# Nanobody substitutions against a cyanobacterial GIY-YIG nuclease family protein

The target, a GIY-YIG nuclease family protein from Cyanobacteriota: MSADALLKWKTQILDYQQRVRETKPVQQATLFDIAPNHCDPDRIDPFTLHLQPMAFYRMPDDFGQAALYFVIDSAASLLLYIGETCRSNKRWRGTHGCKDYISSYQDLHYRYQIETAVNIGFWWDAPVERRARQALELSLIQKWRSPFNKENWSRWGQPFK

The starting nanobody, numbered sequentially along its chain: QVQLQESGGGLVQAGGSLRLSCAASGSTFSINIMGWYRQAPGKLRELVAAISRFGYTIYADSVKGRFTISRDNAKNTVYLQMNSLKAEDTAVYYCNAMILRGGKWYDYWGQGTQVTVSS

Predicted complex (target, then binder):
């Protein structure tokens, strides 16, 4: 991928995600009620999460039974990938599903001397029930059109091809 | 229709500086990407630098550290500060605007401005 192709690719996704960030969800009753519905994708703002470096992050030993996670280039405010995990998933190996795309992304930014800061954030209030959590994950993938999730490749193409 | 007007070209001694400007008219929104390309006699047009409306910049390897691109989003104006100019920087410099509409990219080009670097 050439430098100008990378700039076009980033700019079109950022144009979309900025519009998502500028759109206010209709959540009037929830502000007056008790707890927000954790199955509501409009209650999760990935850009307010505590971020840890993608190369090094810590999972709490006993904290959180289920999470959504968000891979963000914080230098660009670009949401790259959305995933889910839970404590009962003994096969979870971190962000393995997007690892190659993250590596290619970082290599391109290094090659062209473009600032990047790939980080991960966790939402520990995810549904414990797997189908509900995966439905929420899909809703967030569709809302944000994160480019490393294959569900969005009909929109953006496969990354770096 | 977007129209691009370049200014700031001319003759300069090697090691000198020039500042190019390009104003876009005919657009009511911030242009997605603006940039500069150059073409020397007998050569293909090449990217010099580009900047997105979000401030992301790219540079050709031959100009990194010497040239700086910037923009004013409200004015749809792009600037190229060219320092430590060399004879090989001699070319016609073209302003470029790239607009994303309906999922497709459209390119608009200025008329070009001559930059000549004498030894």

All structures and binding outcomes described here are model predictions, not measurements.

## I33R

Putting arginine in place of I33, in the nanobody's CDR1, sends computed binding sharply down. The isoleucine rests against L7, K8 and T11 on a target helix, whereas the variant has no reliable docking position. Arginine probably suits this spot poorly because it brings a positive charge to a leucine and a lysine. We keep I33.

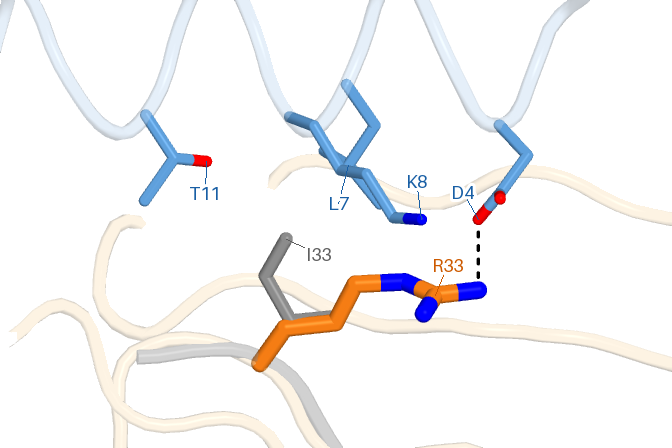
I33R near target D4, L7, K8 and T11, with the old side chain gray, the new one orange and target residues blue. In every panel, a dashed line is a polar contact in that particular model; some don't hold up in repeat predictions, and the text doesn't count them.

## R53S

R53S, in CDR2, leaves predicted binding about level. The arginine forms a salt bridge with target D15, while serine makes no lasting contact, and the nanobody shifts. Its N32 and Y56 lose hydrogen bonds to D15 and the A76 backbone, and its I58 leaves A3. In exchange, nanobody Y56, D61 and K64 reach target K10, Q113 and E115, respectively. The gains and losses may roughly cancel, and the parent sequence stands.

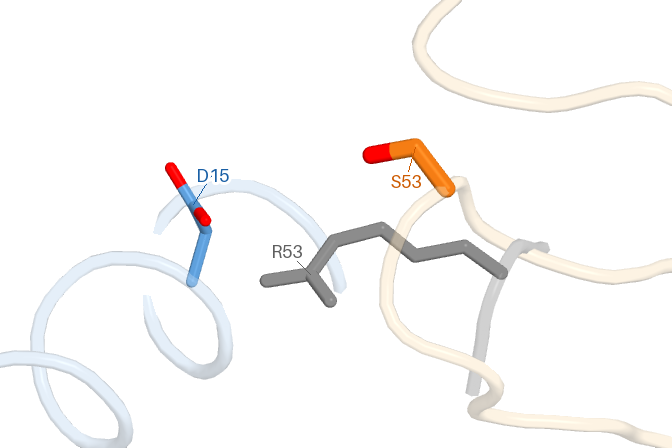
R53S beside target D15.

## F54L

Exchanging CDR2's F54 for leucine is predicted to diminish binding greatly. The phenyl ring lies across T11, L14, D15 and Q18, about two turns of the target helix. With leucine, the complex cannot be placed with confidence. Hydrophobicity alone seems insufficient, and the breadth of the flat ring is probably what counts, so F54 stays.

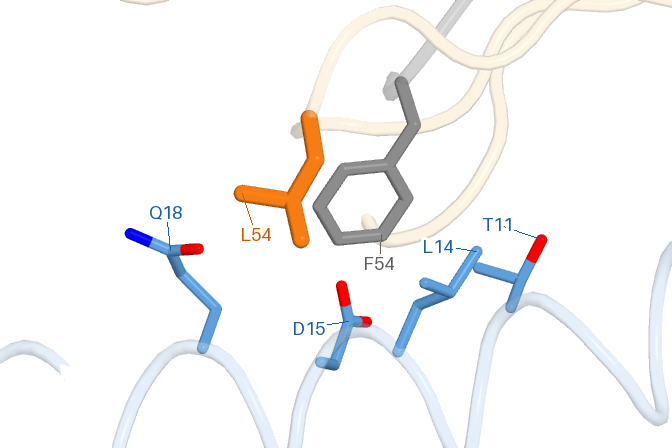
F54L with target T11, L14, D15 and Q18.

## Y56R

The CDR2 substitution Y56R is expected to reduce affinity severely. Tyrosine touches the target's helical L14 and loop residue A76, and hydrogen bonds to the A76 backbone. The arginine design yields no dependable complex. A charged group is plausibly unwelcome among these nonpolar side chains, especially with target K10 nearby. The substitution is dropped.

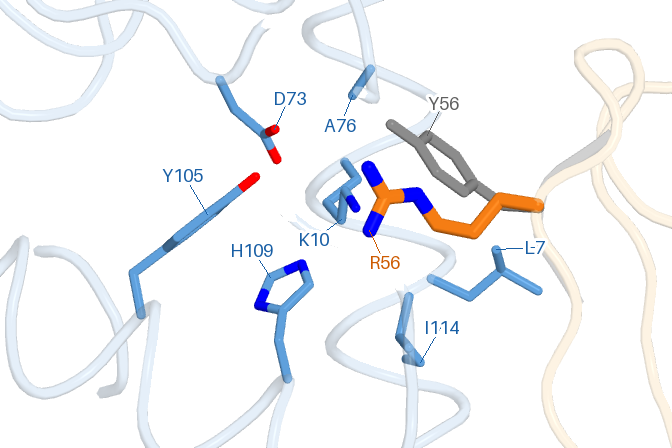
Y56R laid onto the parent's pose, with target residues including L7, K10, D73 and A76.

## I33W

With tryptophan at CDR1 position 33, computed binding goes far down. Isoleucine's fit against target L7, K8 and T11 gives way to an uncertain docking arrangement. Tryptophan is hydrophobic, so charge cannot be the problem this time. Taken with I33R, the result suggests a snug site with little room for a larger side chain, and isoleucine remains.

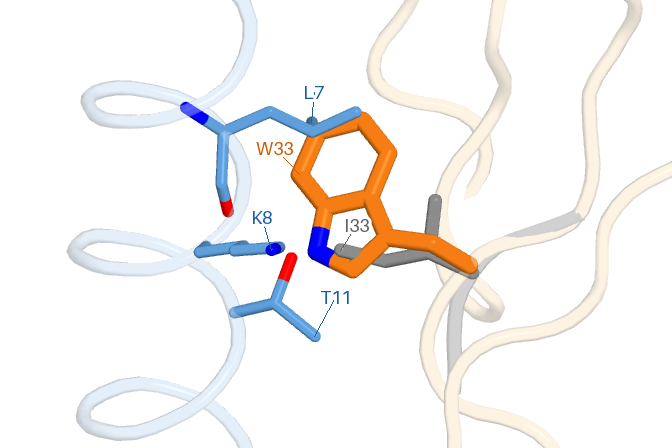
I33W laid onto the parent's pose, against target L7, K8 and T11.

## R53K

R53K in CDR2 is predicted to diminish binding drastically. Lysine could in principle preserve arginine's salt bridge to target D15, yet no trustworthy binding geometry emerges. Since serine gives up that bridge at no net cost, the contacts do not explain this result. The parent sequence is unchanged.

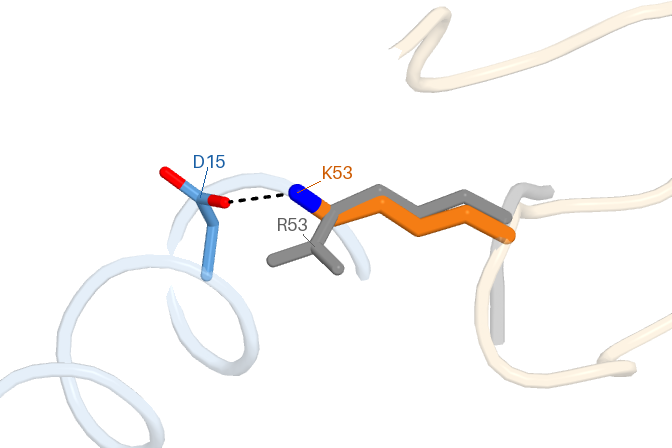
R53K near target D15.

## W105Q

Changing W105 in CDR3 to glutamine is expected to reduce affinity by a wide margin. The indole lies against target K8 and T11, and without it the nanobody's placement becomes doubtful. A ring can cover the methylene chain of a lysine and the methyl group of a threonine, which a slim, polar glutamine presumably does much less well. W105 is retained.

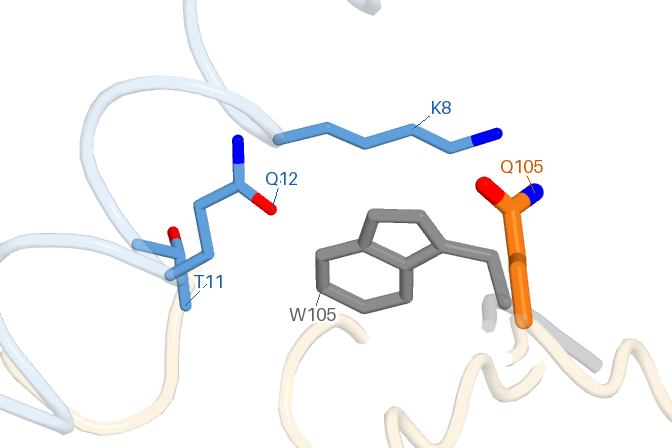
W105Q laid onto the parent's pose, near target K8, T11 and Q12.

## R53I

Isoleucine at CDR2 position 53 is predicted to boost binding. The salt bridge to target D15 disappears, as does the hydrogen bond from nanobody N32 to D15, and isoleucine makes no steady contact of its own. The contacts therefore do not account for the gain. An effect on the loop's shape is conceivable, but the safer lesson from serine, lysine and isoleucine is that this position need not be positive. R53I joins the parent sequence.

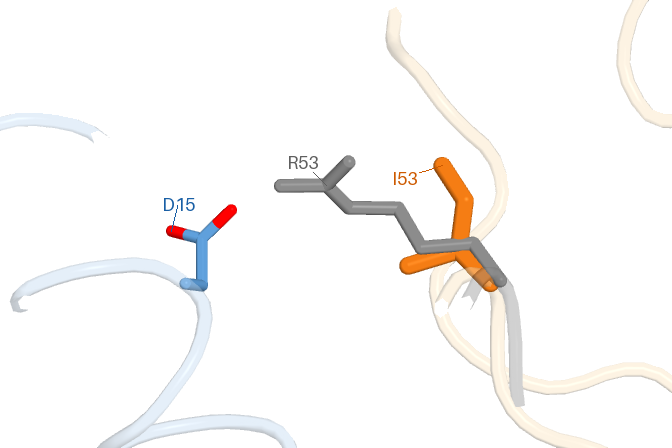
R53I beside target D15.

## N32K

When N32 in CDR1 becomes lysine, computed binding goes up substantially. In the parent sequence, the asparagine only grazes target T11 and D15. The longer lysine lies against D15 and forms a salt bridge with it, while nanobody framework residue K64 gains a hydrogen bond to target Q113. The likely source of the gain is that D15, left without a charged partner by R53I, now has one from another loop. N32K is carried forward alongside R53I.

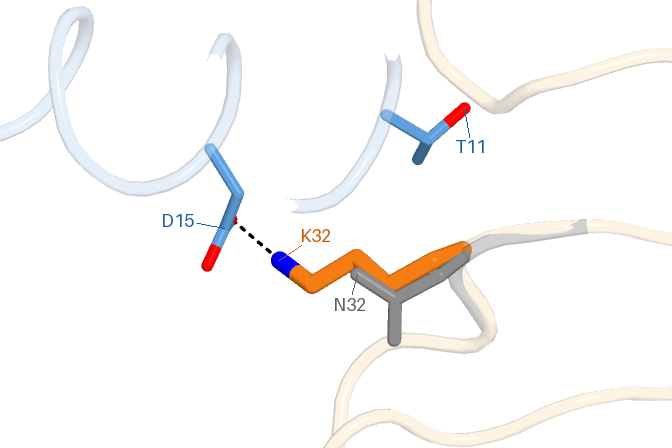
N32K with target T11 and D15.

## S52D

S52D, in CDR2, is expected to reduce affinity. Serine just brushes target L7 and T11, whereas aspartate presses against both and hydrogen bonds to T11. The added contact evidently does not pay for itself. A carboxylate is costly to strip of water, and a leucine and a threonine offer no countercharge, which may explain the loss. We keep serine.

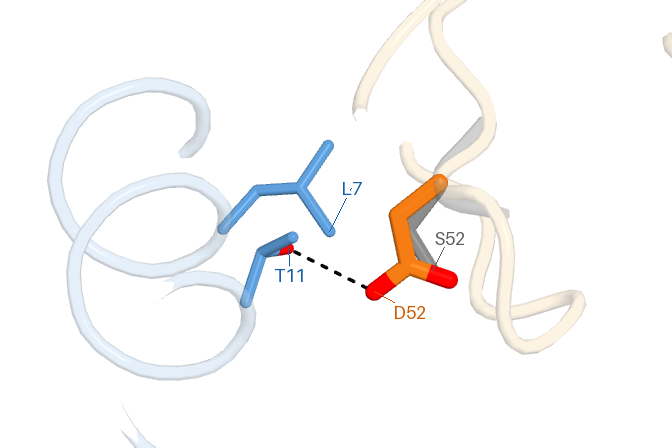
S52D against target L7 and T11.

## Y56L

Replacing Y56 in CDR2 with leucine makes computed binding go up. In the parent sequence, tyrosine touches target L14 and A76 and hydrogen bonds to the backbone of A75 and A76. Leucine surrenders those bonds, but keeps the contacts with L14 and A76 and adds L7 and K10. Read with Y56R, this suggests that the space between helix and loop rewards nonpolar fit more than hydrogen bonding. The parent sequence now carries N32K, R53I and Y56L.

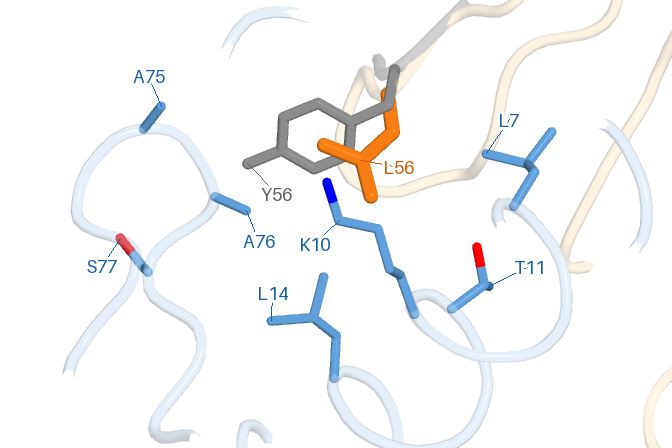
Y56L among target residues including L7, K10, L14, A75 and A76.

## K32W

Tryptophan in place of CDR1's K32 is predicted to diminish binding markedly. The ring touches target T11 and D15, but cannot reproduce lysine's salt bridge to D15, and the neighboring nanobody residue I33 loses its contact with T11. Both asparagine and tryptophan fare much worse than lysine, which points to charge as the useful property here. The added bulk may also disturb I33. Lysine stays.

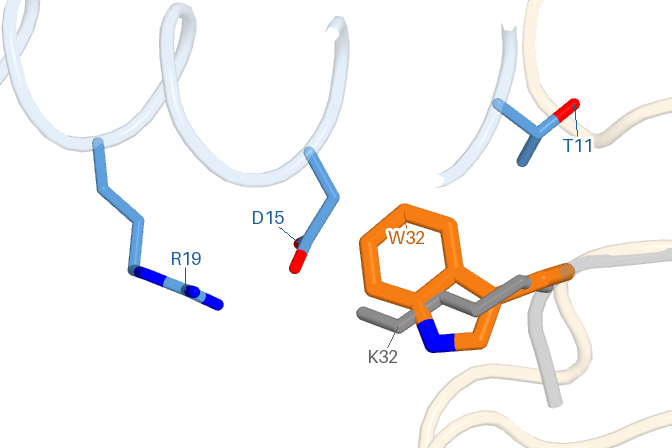
K32W near target T11, D15 and R19.

## S52H

Computed binding goes steeply down with S52H in CDR2. The parent's serine sits against target T11, and the histidine design has no convincing bound arrangement. Aspartate and histidine are both larger than serine and both do worse, so the simplest inference is that little space is available this close to the helix. The substitution is set aside.

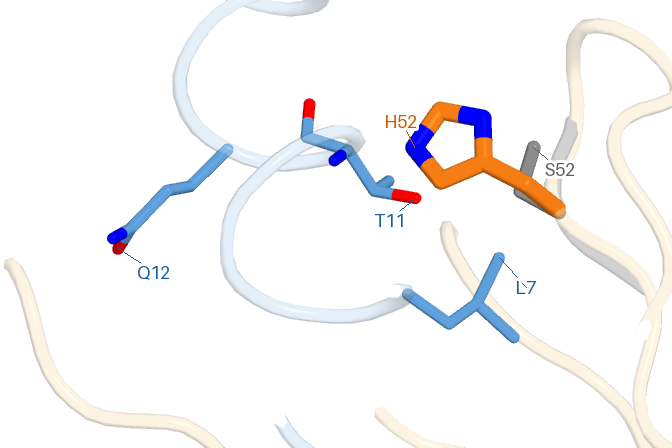
S52H laid onto the parent's pose, with target L7, T11 and Q12.

## W105F

W105F in CDR3 makes little difference to expected affinity. Phenylalanine touches target K8, T11 and Q12, just as tryptophan does in the parent sequence. Given the large predicted loss with glutamine, an aromatic face appears to matter here, while the indole's extra size and NH group seem dispensable. With no clear gain, W105 remains.

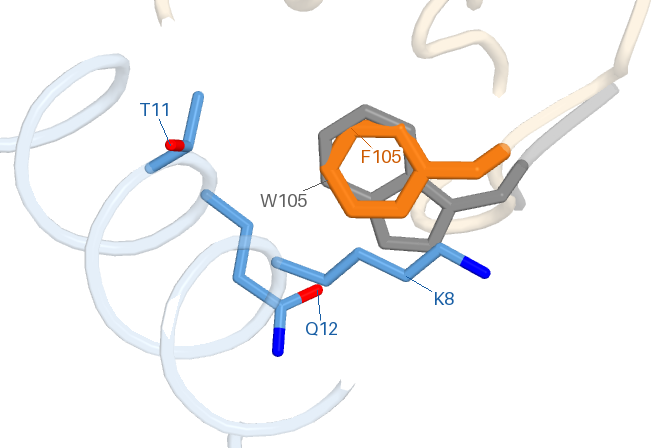
W105F against target K8, T11 and Q12.

## I58V

Shortening CDR2's I58 to valine leaves computed binding essentially unchanged. Isoleucine contacts target A3, D4 and L7 near the start of the helix, together with loop residue I114, and valine keeps all but D4. Elsewhere, nanobody Y37 gains a hydrogen bond to D4, and nanobody L56 loses touch with L7. Either branched hydrophobic residue seems adequate, and the parent sequence keeps isoleucine.

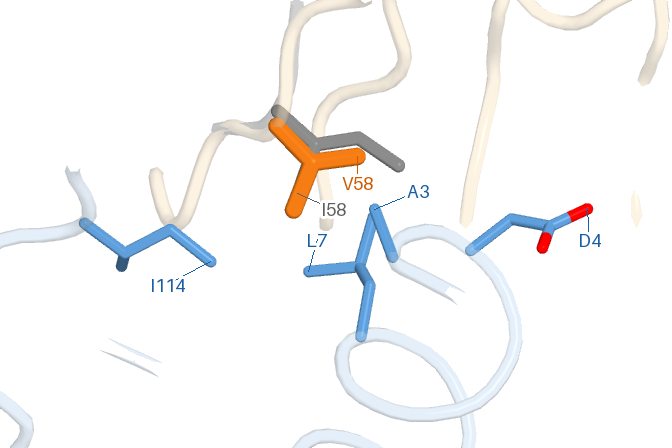
I58V with target A3, D4, L7 and I114.

## F54R

Arginine at CDR2 position 54 is expected to reduce affinity heavily. Phenylalanine's contacts with target T11, L14, D15 and Q18 give way to a complex too uncertain to interpret. Although D15 could offer arginine a salt bridge, neither a long cation nor the smaller leucine replaces the ring. That strengthens the inference that this patch favors a broad nonpolar face, and F54 is retained.

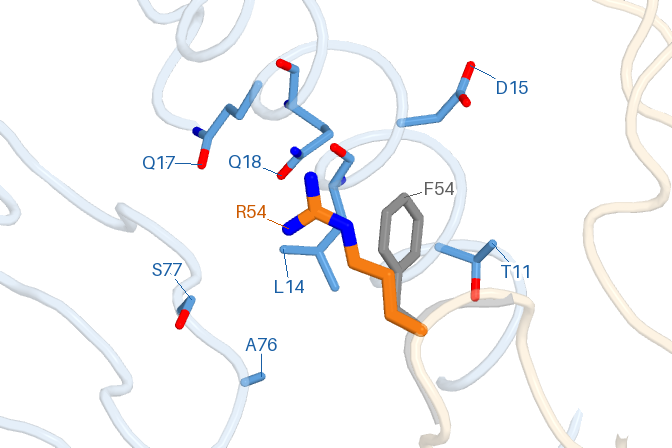
F54R laid onto the parent's pose, with target residues including T11, L14, D15 and Q18.

## M98A

Trimming M98 in CDR3 to alanine has no appreciable effect on predicted binding. Methionine lies against target K8, which alanine scarcely reaches. Meanwhile, nanobody D107 forms a salt bridge with K8, and nanobody Y37 and K64 gain hydrogen bonds to target D4 and the Q113 backbone, respectively. Either methionine contributes little or these polar contacts compensate for it. The substitution is not adopted.

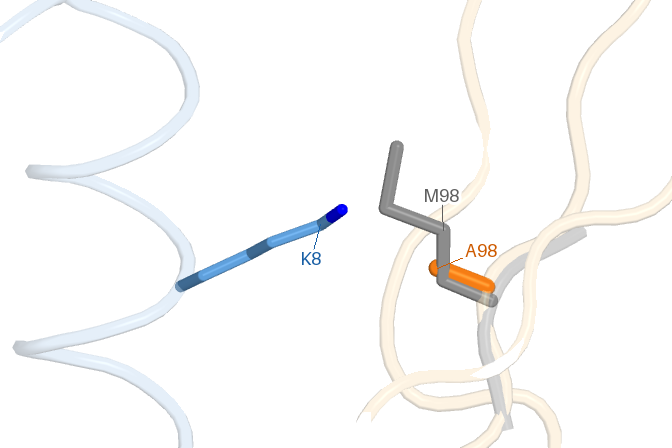
M98A beside target K8.

## The resulting nanobody and the target's preferences

The best design combines N32K, R53I and Y56L. Its predicted binding is far stronger than that of the starting nanobody, and its interface is modelled with confidence.

Its sequence: QVQLQESGGGLVQAGGSLRLSCAASGSTFSIKIMGWYRQAPGKLRELVAAISIFGLTIYADSVKGRFTISRDNAKNTVYLQMNSLKAEDTAVYYCNAMILRGGKWYDYWGQGTQVTVSS

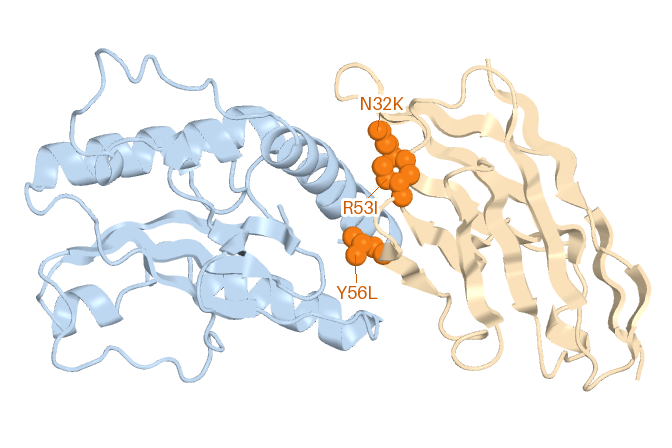
The whole final complex, with the target pale blue, the nanobody pale orange and the side chains changed by N32K, R53I and Y56L as orange spheres.

The predictions favor a largely nonpolar surface laid along the target helix from A3 to Q18, with a well-placed positive charge facing D15. In the nanobody, lysine at 32 supplies that charge. The computed interface also depends on a compact hydrophobic residue at 33 against L7, K8 and T11, phenylalanine at 54 across T11 to Q18, and an aromatic ring at 105 over K8, T11 and Q12. Leucine is preferred at 56, between the helix and A76, and a small serine at 52.

There is more latitude at nanobody position 58, which accepts isoleucine or valine, and at 98, which tolerates alanine. Isoleucine is favored at 53, for reasons the contacts leave open. Nanobody L100 touches target Q12 and D15, and framework K64 hydrogen bonds to the target's Y112 backbone, but neither is tested by substitution.

The predictions argue against arginine at 33, 54 or 56, lysine at 53, tryptophan at 32 or 33, larger side chains at 52, and removing the ring at 54 or 105. Across these designs, they favor matching size and chemistry to each patch over simply adding polar contacts.